# Fitting a nanobody to the helices of a DUF5082 protein

A glycine was the most distinctive residue of this site on a DUF5082 domain-containing protein from Bacillota. Having no side chain, it left a stretch of helical backbone exposed among leucines, tyrosines and long polar residues.

Target sequence: MTLASYYSLLRKKGEELQRVYHCEAKLLNSQAEFQAYQRFVMEPELSSNTWDGKKAEKFQQIRHEDMLESYQDMMEQQFSVVFDQLSAKANDIKEEINLIRQMIAQLEAQQAEQ

Starting nanobody: QVQLVESGGGLVQAGGSLRLSCAASGRSLGPDGMGWFRQAQGKEREFVATIRYSDGRTYYTNSVKGRFTISRDDATNTVYLQMNSLKPEDTAIYYCAAVYILGESPRLFLYVVGYWGQGTQVTVSS

Predicted structure:
């Protein structure tokens, strides 16, 4: 392969890596929004009580908190899986970039000797 | 969440100096350096300088060589751009960026920007 071909391939791999960074940024933003939403939902409704409704409201609050906790755990697990997949993809792309860099360095050294 | 916060911009007379700072925080999937970029009004954003974290190697665009110096303080995770002998042509919004440096060939310097800061205005009056 020529230097021009390796430069083109390096640029293409850079574009792939940039898409991974873009996806990471979106995921981090979504995770932050999810965490902020959870906090809002759990805080504002816990203070409303009446005498006749205290037992029912407490039971409903316990069920609500248990259900929110299960949902929270499921969503954080899904975030973790996707972050792991992105990390693996980024590492694969970086390995390919390093190989391309090595080939470019070899070809540039050969041209300098000629 | 990745955050890049620039500071140190402002108005300065030609021949003067400014030092820009960029503090980085948060988690990211492996940018290996930091860079400064600038955008003058009506122009495309252009590369100014980079520093690679692993070995401190630096690269500069030709128009700033000898006048600007990029450096890093590992203790505070902060990157600086010392700008000396400023010219009106240096007037721009300066952005820091977390980058992955793809190529360091004499013929081809390539990078990928992972994350951008919000920018700081530098104005050099004549």
């Amino acid at each position: 392969m020529t230097l021009a071909s390796y430069y083109s391939l390096l640029r293409k791999k850079g574009e792939e890596l940039q898409r991974v960074y873009h996806c990471e940024a979106k995921l981090l933003n979504s995770q932050a929004e999810f965490q902020a939403y959870q906090r809002f939902v759990m805080e504002p409704e816990l203070s409303s009580n009446t005498w006749d409704g205290k037992k029912a409201e407490k039971f409903q609050q316990i069920r609500h908190e248990d259900m929110l906790e299960s949902y929270q755990d499921m969503m954080e697990q899904q975030f973790s899986v996707v972050f792991d997949q992105l990390s693996a993809k980024a590492n694969d792309i970086k390995e390919e970039i390093n190989l391309i860099r090595q080939m470019i360095a070899q070809l540039e050294a050969q041209q300098a000797e000629q | 969440q990745v955050q890049l916060v620039e500071s140190g911009g402002g108005l300065v007379q030609a021949g003067g100096s400014l030092r820009l700072s960029c503090a980085a925080s948060g988690r990211s999937l492996g940018p290996d350096g930091m860079g400064w970029f600038r955008q003058a009004q009506g122009k495309e954003r252009e590369f100014v300088a980079t520093i690679r974290y692993s070995d401190g190697r630096t690269y500069y665009t030709n128009s700033v060589k000898g006048r600007f110096t990029i450096s890093r303080d590992d203790a505070t995770n902060t990157v600086y751009l010392q700008m000396n002998s400023l010219k009106p042509e240096d007037t721009a919004i300066y952005y820091c960026a977390a980058v992955y440096i793809l190529g360091e060939s004499p013929r081809l310097f390539l990078y990928v920007v992972g994350y951008w800061g919000q920018g700081t205005q530098v104005t050099v009056s004549s």

All structures and binding effects here were model predictions, and experiments might show something different. Residues were numbered sequentially along each chain, without an antibody numbering scheme.

Initially, the binder's CDR3 loop covered that glycine, target G14, while CDR1 lay near target Y21, E24 and K94. Each round made changes to the parent sequence, the best binder up to that point.

## Round 1

The first changes were Y to F at position 100 and L to F at position 102. Y100 had rested against target L17, Y21, K94 and I97, and L102 against target L10, G14 and I97. Predicted binding was far weaker, and the variant could not be placed reliably. Crowding by a ring at 102 was one possible cause.

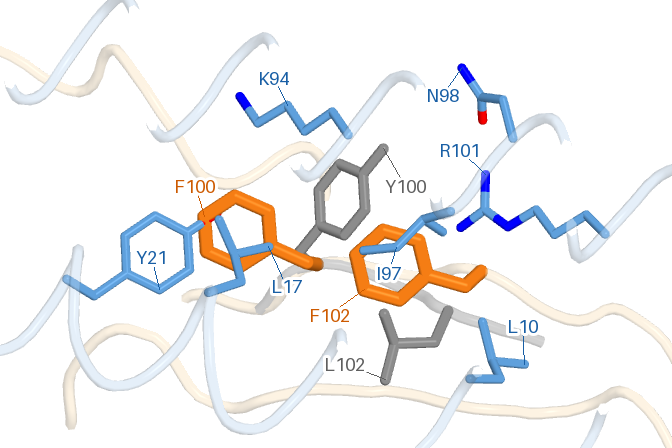
Changes Y to F at 100 and L to F at 102 overlaid on the parent's pose, with old side chains gray, new ones orange and target residues, including L10, Y21 and I97, blue. Throughout, dashed lines are the polar contacts of just the one model drawn; the text counts only contacts that most of the models share.

## Round 2

Y to F at position 100 was tried again, now with G to F at position 103, where glycine had made no lasting contact. The predicted effect was positive, and this became the parent sequence.

F100 stayed against target L17 and K94, while F103 reached target Y7, L10 and I104. Covering that hydrophobic patch may have outweighed the loss of hydrogen bonds to target E108 and Q111. The result also cast suspicion on F102 in round 1.

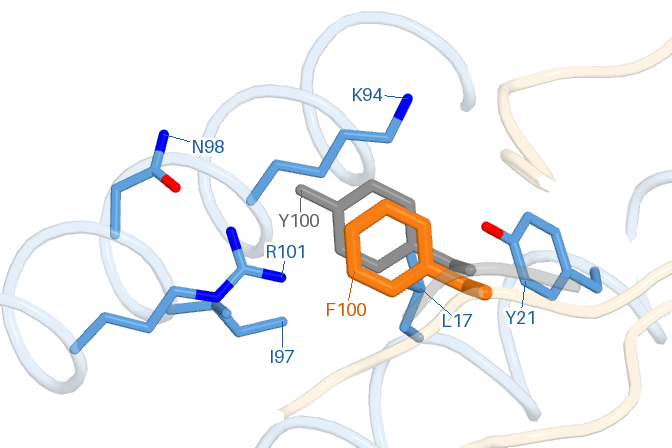
Y to F at 100, near target L17, Y21, K94 and I97.

## Round 3

Y to L at position 53 accompanied L to I at position 108. Y53 had no regular partner, and L108 had touched target Y7. Predicted binding was stronger, and both changes were carried forward.

L53 remained unengaged, I108 kept target Y7, and binder L110 shifted from target R11 to Y7 and L10. The loop may have settled better onto the hydrophobic patch, though neither change was tested alone.

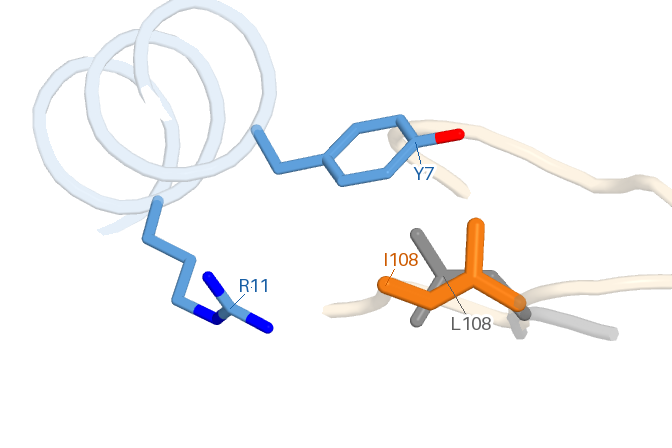
L to I at 108, beside target Y7 and R11.

## Round 4

This round combined L to R at position 29 with L to V at position 102. L29 had leaned on target E24, and L102 on target G14 and I97. The predicted effect was negative.

R29 only grazed target S87 and K94. V102 kept the backbone hydrogen bond to target R101 but exchanged target G14 for L10. Valine's shorter reach, or arginine's charge near a lysine, could have been responsible.

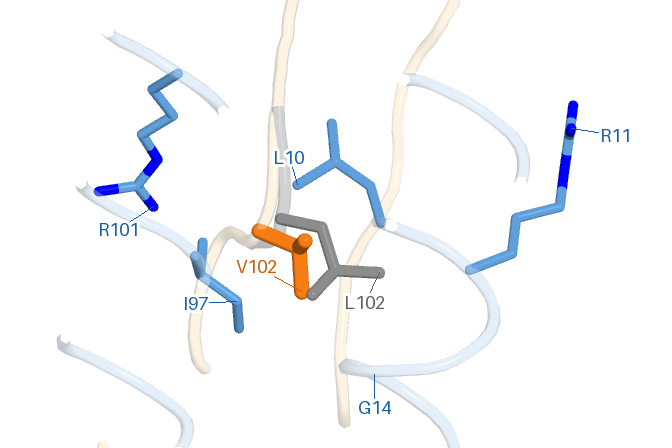
L to V at 102, among target L10, G14, I97 and R101.

## Round 5

R to V at position 27 came with F to Y at position 100. R27 had brushed target F83, and F100 had met target L17, K94 and I97. Predicted binding was essentially unchanged, so the parent sequence stayed.

V27 found no steady partner, and Y100 made the same contacts as phenylalanine. The hydroxyl seemed unimportant, which pointed to F103 as the likelier source of the gain in round 2.

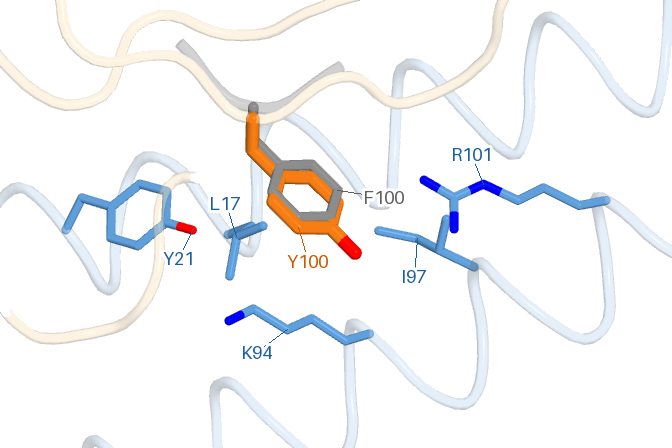
F to Y at 100, with target L17, K94 and I97.

## Round 6

The changes were G to E at position 30 and Y to V at position 115. The G30 backbone had hydrogen-bonded to target Y21 and K94. Y115 had lain against target Y21 and A25 and bonded to E24. The predicted effect was strongly negative.

E30 lost those backbone bonds, and V115 fell out of contact. Both losses probably loosened the hold around target Y21, despite a new salt bridge from binder R107 to target E108.

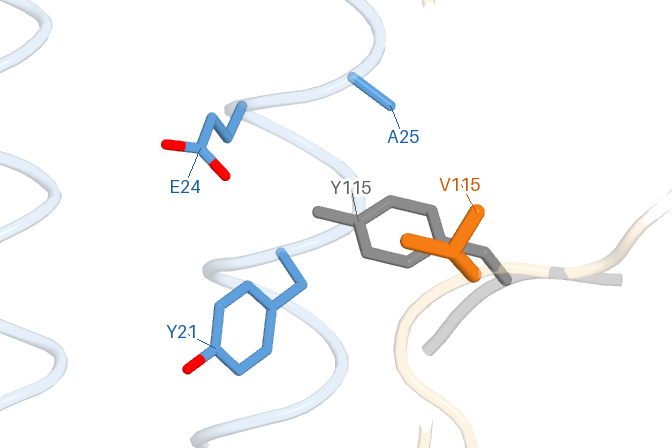
Y to V at 115, near target Y21, E24 and A25.

## Round 7

L to D at position 102, the residue covering target G14 and I97, was paired with V to L at position 113, whose backbone had bonded to target Q18. Binding was predicted to be much weaker, and no dependable arrangement emerged. Burying a carboxylate on a nonpolar surface was a plausible cost.

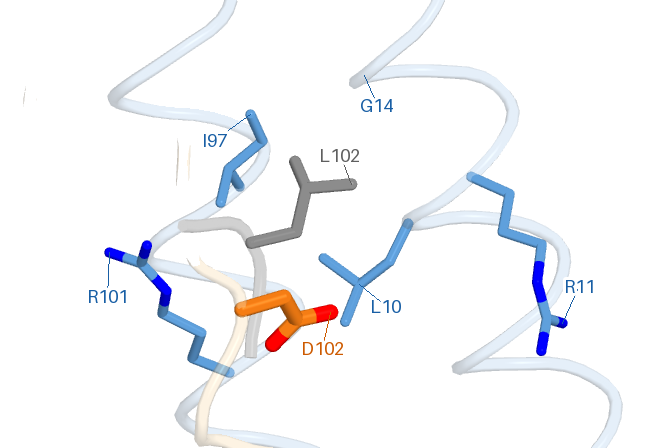
L to D at 102, overlaid on the parent's pose near target G14, I97 and R101.

## Round 8

Next came L to G at position 102 and Y to R at position 115, replacing the side chains at target G14 and I97 and at target Y21, E24 and A25, respectively. A large negative effect was predicted, with no trustworthy placement. The pair probably removed hydrophobic contact from separate parts of the site.

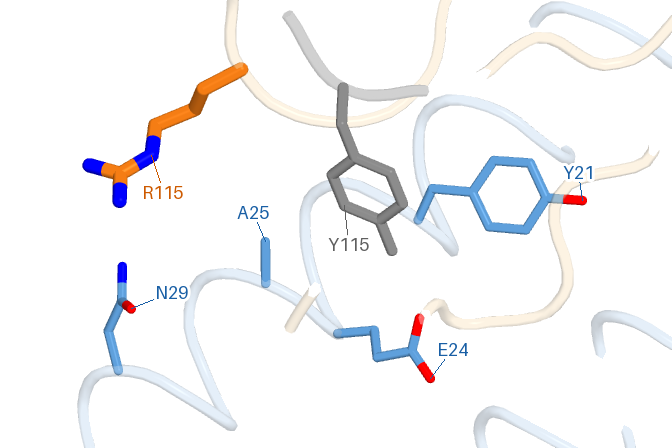
Y to R at 115, overlaid on the parent's pose beside target Y21, E24 and A25.

## Round 9

R to V at position 107 joined V to G at position 113. R107 had skimmed target L3 and Q111, and V113 had held target Q18 through its backbone. Predicted binding was far weaker, and the complex was too uncertain for contacts to explain why. Glycine could in principle make the same bond, but may have left the loop too flexible.

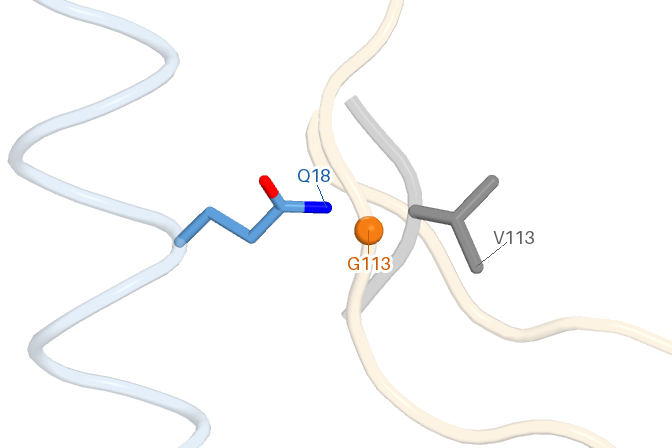
V to G at 113, overlaid on the parent's pose next to target Q18.

## Round 10

I to Y at position 101 was combined with Y to N at position 115. The I101 backbone had bonded to target R101, and Y115 had spanned target Y21, E24 and A25. The predicted effect was sharply negative.

Y101 kept its backbone bond, but N115 reached only target Y21, which binder G30 and P31 released. The ring at 115 may have helped to support CDR1 as well.

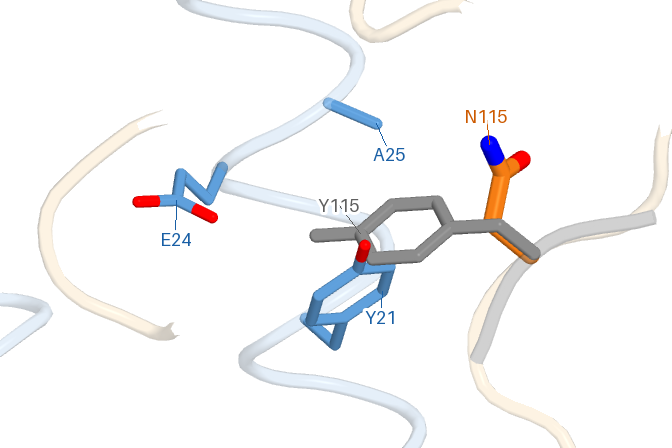
Y to N at 115, with target Y21, E24 and A25.

## Round 11

This variant carried G to S at position 30 and L to F at position 102. G30 had bonded to target Y21 and K94, and L102 had covered target G14 and I97. Much weaker binding was predicted, without a reliable pose. The echo of round 1 suggested that a ring fitted poorly at 102, although serine could have contributed.

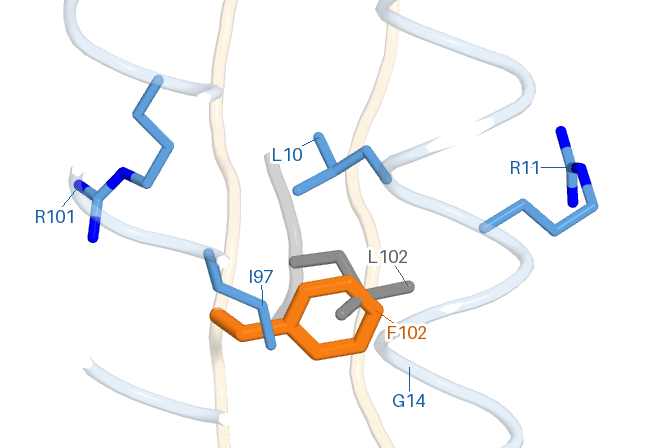
L to F at 102, among target L10, G14 and I97.

## Round 12

G to N at position 30, the backbone partner of target Y21 and K94, came with V to K at position 112, which had sat on target G14. Predicted binding was far weaker.

N30 preserved the bonds, and K112 touched target G14 and E15, so the contacts offered no clear explanation. A long, charged side chain may have been hard to accommodate so close to the helix.

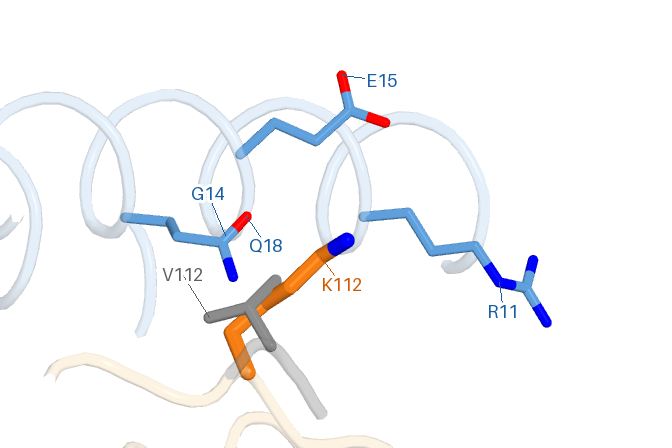
V to K at 112, near target G14, E15 and Q18.

## Round 13

The changes were L to H at position 110 and V to L at position 112. L110 had contacted target Y7 and L10, and V112 target G14. The predicted effect was large and negative.

H110 lost target L10, L112 spread onto target R11 and E15, and binder G30 lost its hydrogen bonds. Histidine's polarity may have suited the patch poorly, or the extra bulk at 112 may have shifted the binder.

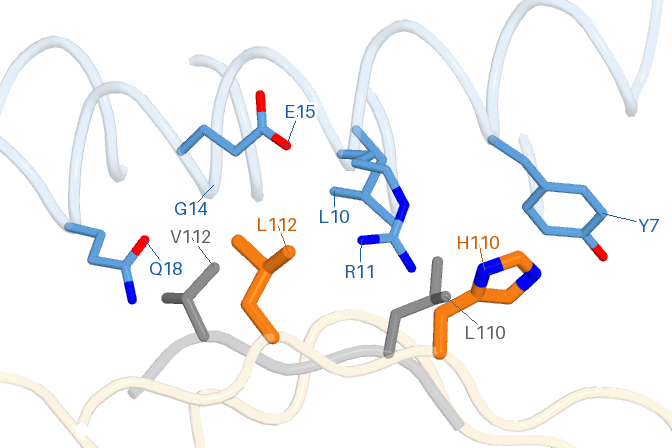
L to H at 110 and V to L at 112, with target Y7, L10, G14 and E15.

## Round 14

P to E at position 31 accompanied L to I at position 102. P31 had rested on target Y21, and L102 on target G14 and I97. The predicted effect was about neutral, and neither change was kept.

E31 touched and hydrogen-bonded to target Y21. I102 met target L10 and I97 and kept the backbone bond to target R101. An aliphatic side chain of leucine's size thus appeared acceptable, unless E31 masked a cost.

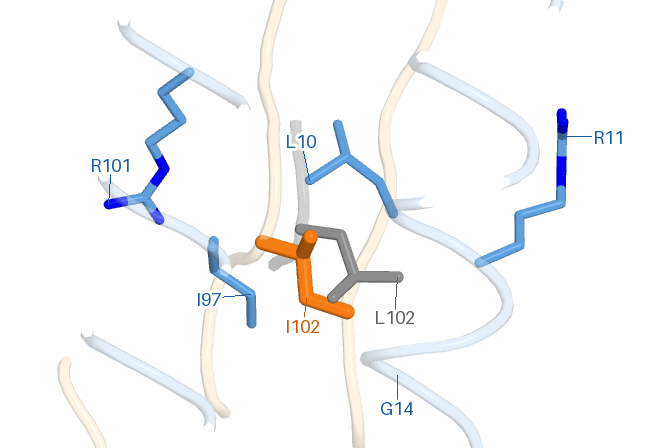
L to I at 102, beside target L10, I97 and R101.

## Round 15

P to T at position 31 and V to R at position 112 replaced partners of target Y21 and G14, respectively. Predicted binding was much weaker, and the binder's position was uncertain. As with lysine and leucine, a larger residue at 112 may have lacked room.

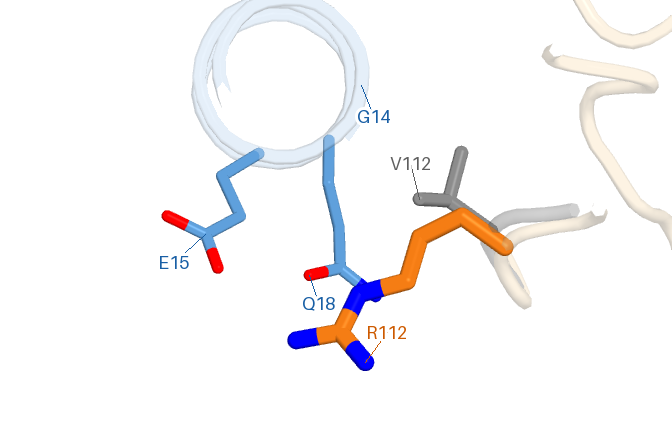
V to R at 112, overlaid on the parent's pose near target G14, E15 and Q18.

## Round 16

P to W at position 31, next to target Y21, was tried with L to Q at position 110, next to target Y7 and L10. Weaker binding was predicted.

W31 made only glancing contact with target Y21, as did Q110 with target L10. Poorer hydrophobic contact at either place could have accounted for the decline.

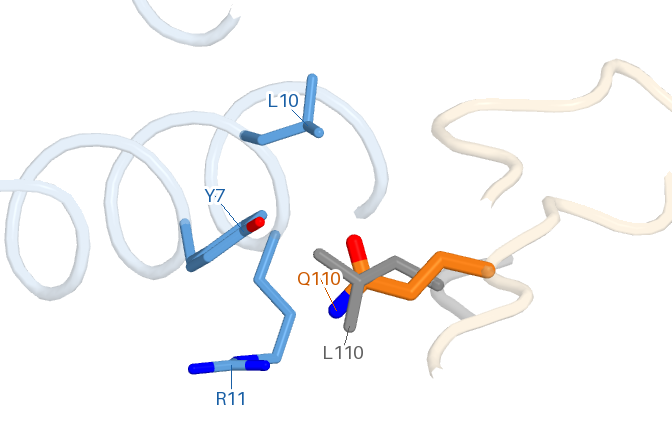
L to Q at 110, with target Y7, L10 and R11.

## Round 17

L to S at position 29 was paired with G to L at position 114. L29 had leaned on target E24, while G114 had scarcely reached target Y21 and H22. Predicted binding was stronger, and the variant became the parent sequence.

The S29 backbone bonded to target K94, and L114 settled against target Q18 and Y21. Leucine plausibly filled space that glycine had left empty. Together the changes apparently outweighed lost contacts from binder G30, P31 and Y115 to target K94, Y21 and E24, respectively.

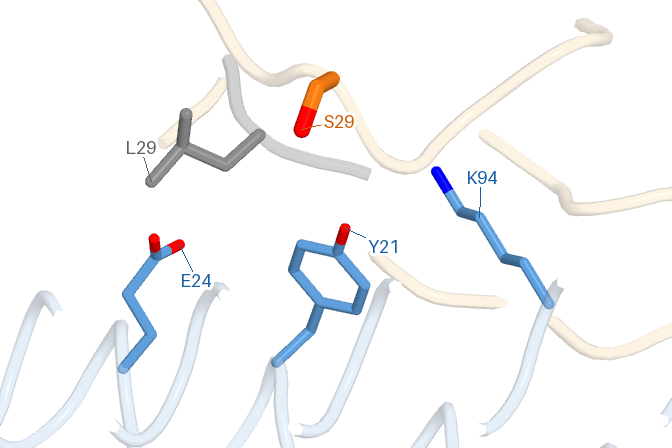
L to S at 29, near target Y21, E24 and K94.

## Round 18

L to P at position 102 came with L to K at position 110. The former leucine had covered target G14 and I97 and bonded to R101, and the latter had touched target Y7 and L10. The predicted effect was strongly negative, leaving no credible pose. Proline may have distorted the loop, and lysine would have brought charge to a hydrophobic patch.

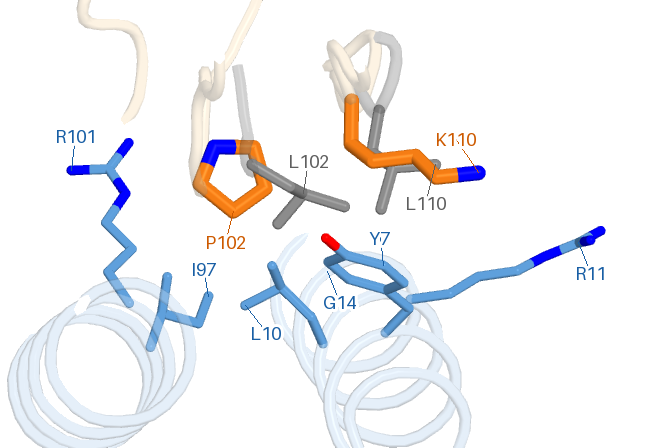
L to P at 102 and L to K at 110, overlaid on the parent's pose by target Y7, L10, G14 and I97.

## Round 19

S to Y at position 28 joined F to L at position 103. S28 had lightly touched target Y21, and F103 had covered target Y7, L10 and I104. Predicted binding hardly moved, and the parent sequence was retained.

Y28 had no lasting contact, while L103 reached the same patch as phenylalanine. Hydrophobic bulk seemed to matter more there than aromaticity.

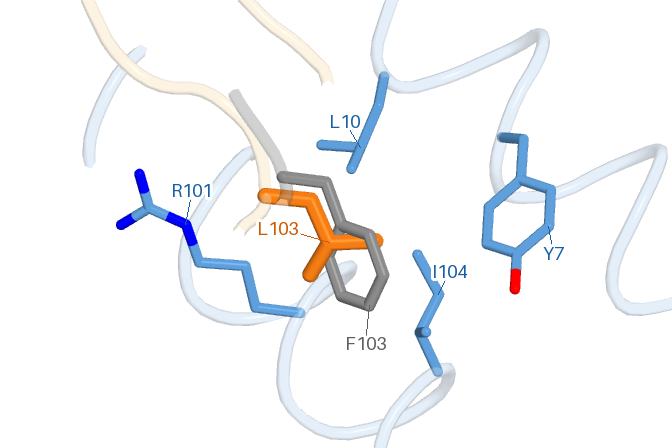
F to L at 103, among target Y7, L10 and I104.

## The resulting design

The best design came from round 17, with predicted binding far stronger than at the start and a confidently modelled interface. Its new residues were S29, L53, F100, F103, I108 and L114.

Final sequence: QVQLVESGGGLVQAGGSLRLSCAASGRSSGPDGMGWFRQAQGKEREFVATIRLSDGRTYYTNSVKGRFTISRDDATNTVYLQMNSLKPEDTAIYYCAAVFILFESPRIFLYVVLYWGQGTQVTVSS

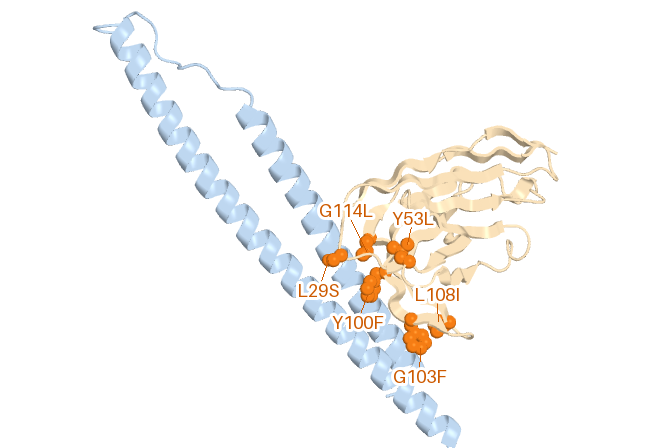
The final complex, with the target pale blue, the binder pale orange and side chains that differ from the start as orange spheres.

## What the target wanted from a binder

The predictions favored a hydrophobic CDR3 laid along the helices. The binder did best with F or Y at 100 against target L17, K94 and I97, with L or I at 102 near target I97, and with a compact valine at 112 over target G14. Binder F or L at 103, together with I108 and L110, covered the patch at target Y7, L10 and I104, while binder L114 met target Q18 and Y21. Backbone hydrogen bonds tied binder positions 29 and 30 to target K94 and Y21, positions 101 and 102 to target R101, and position 113 to target Q18.

Because changes came in pairs, individual penalties remained inferences. The predictions argued against aromatic, charged or smaller residues and proline at 102, polar residues at 110, and anything larger than valine at 112. They also favored keeping binder G30, V113 and Y115, since every variant that replaced one of them had much weaker predicted binding.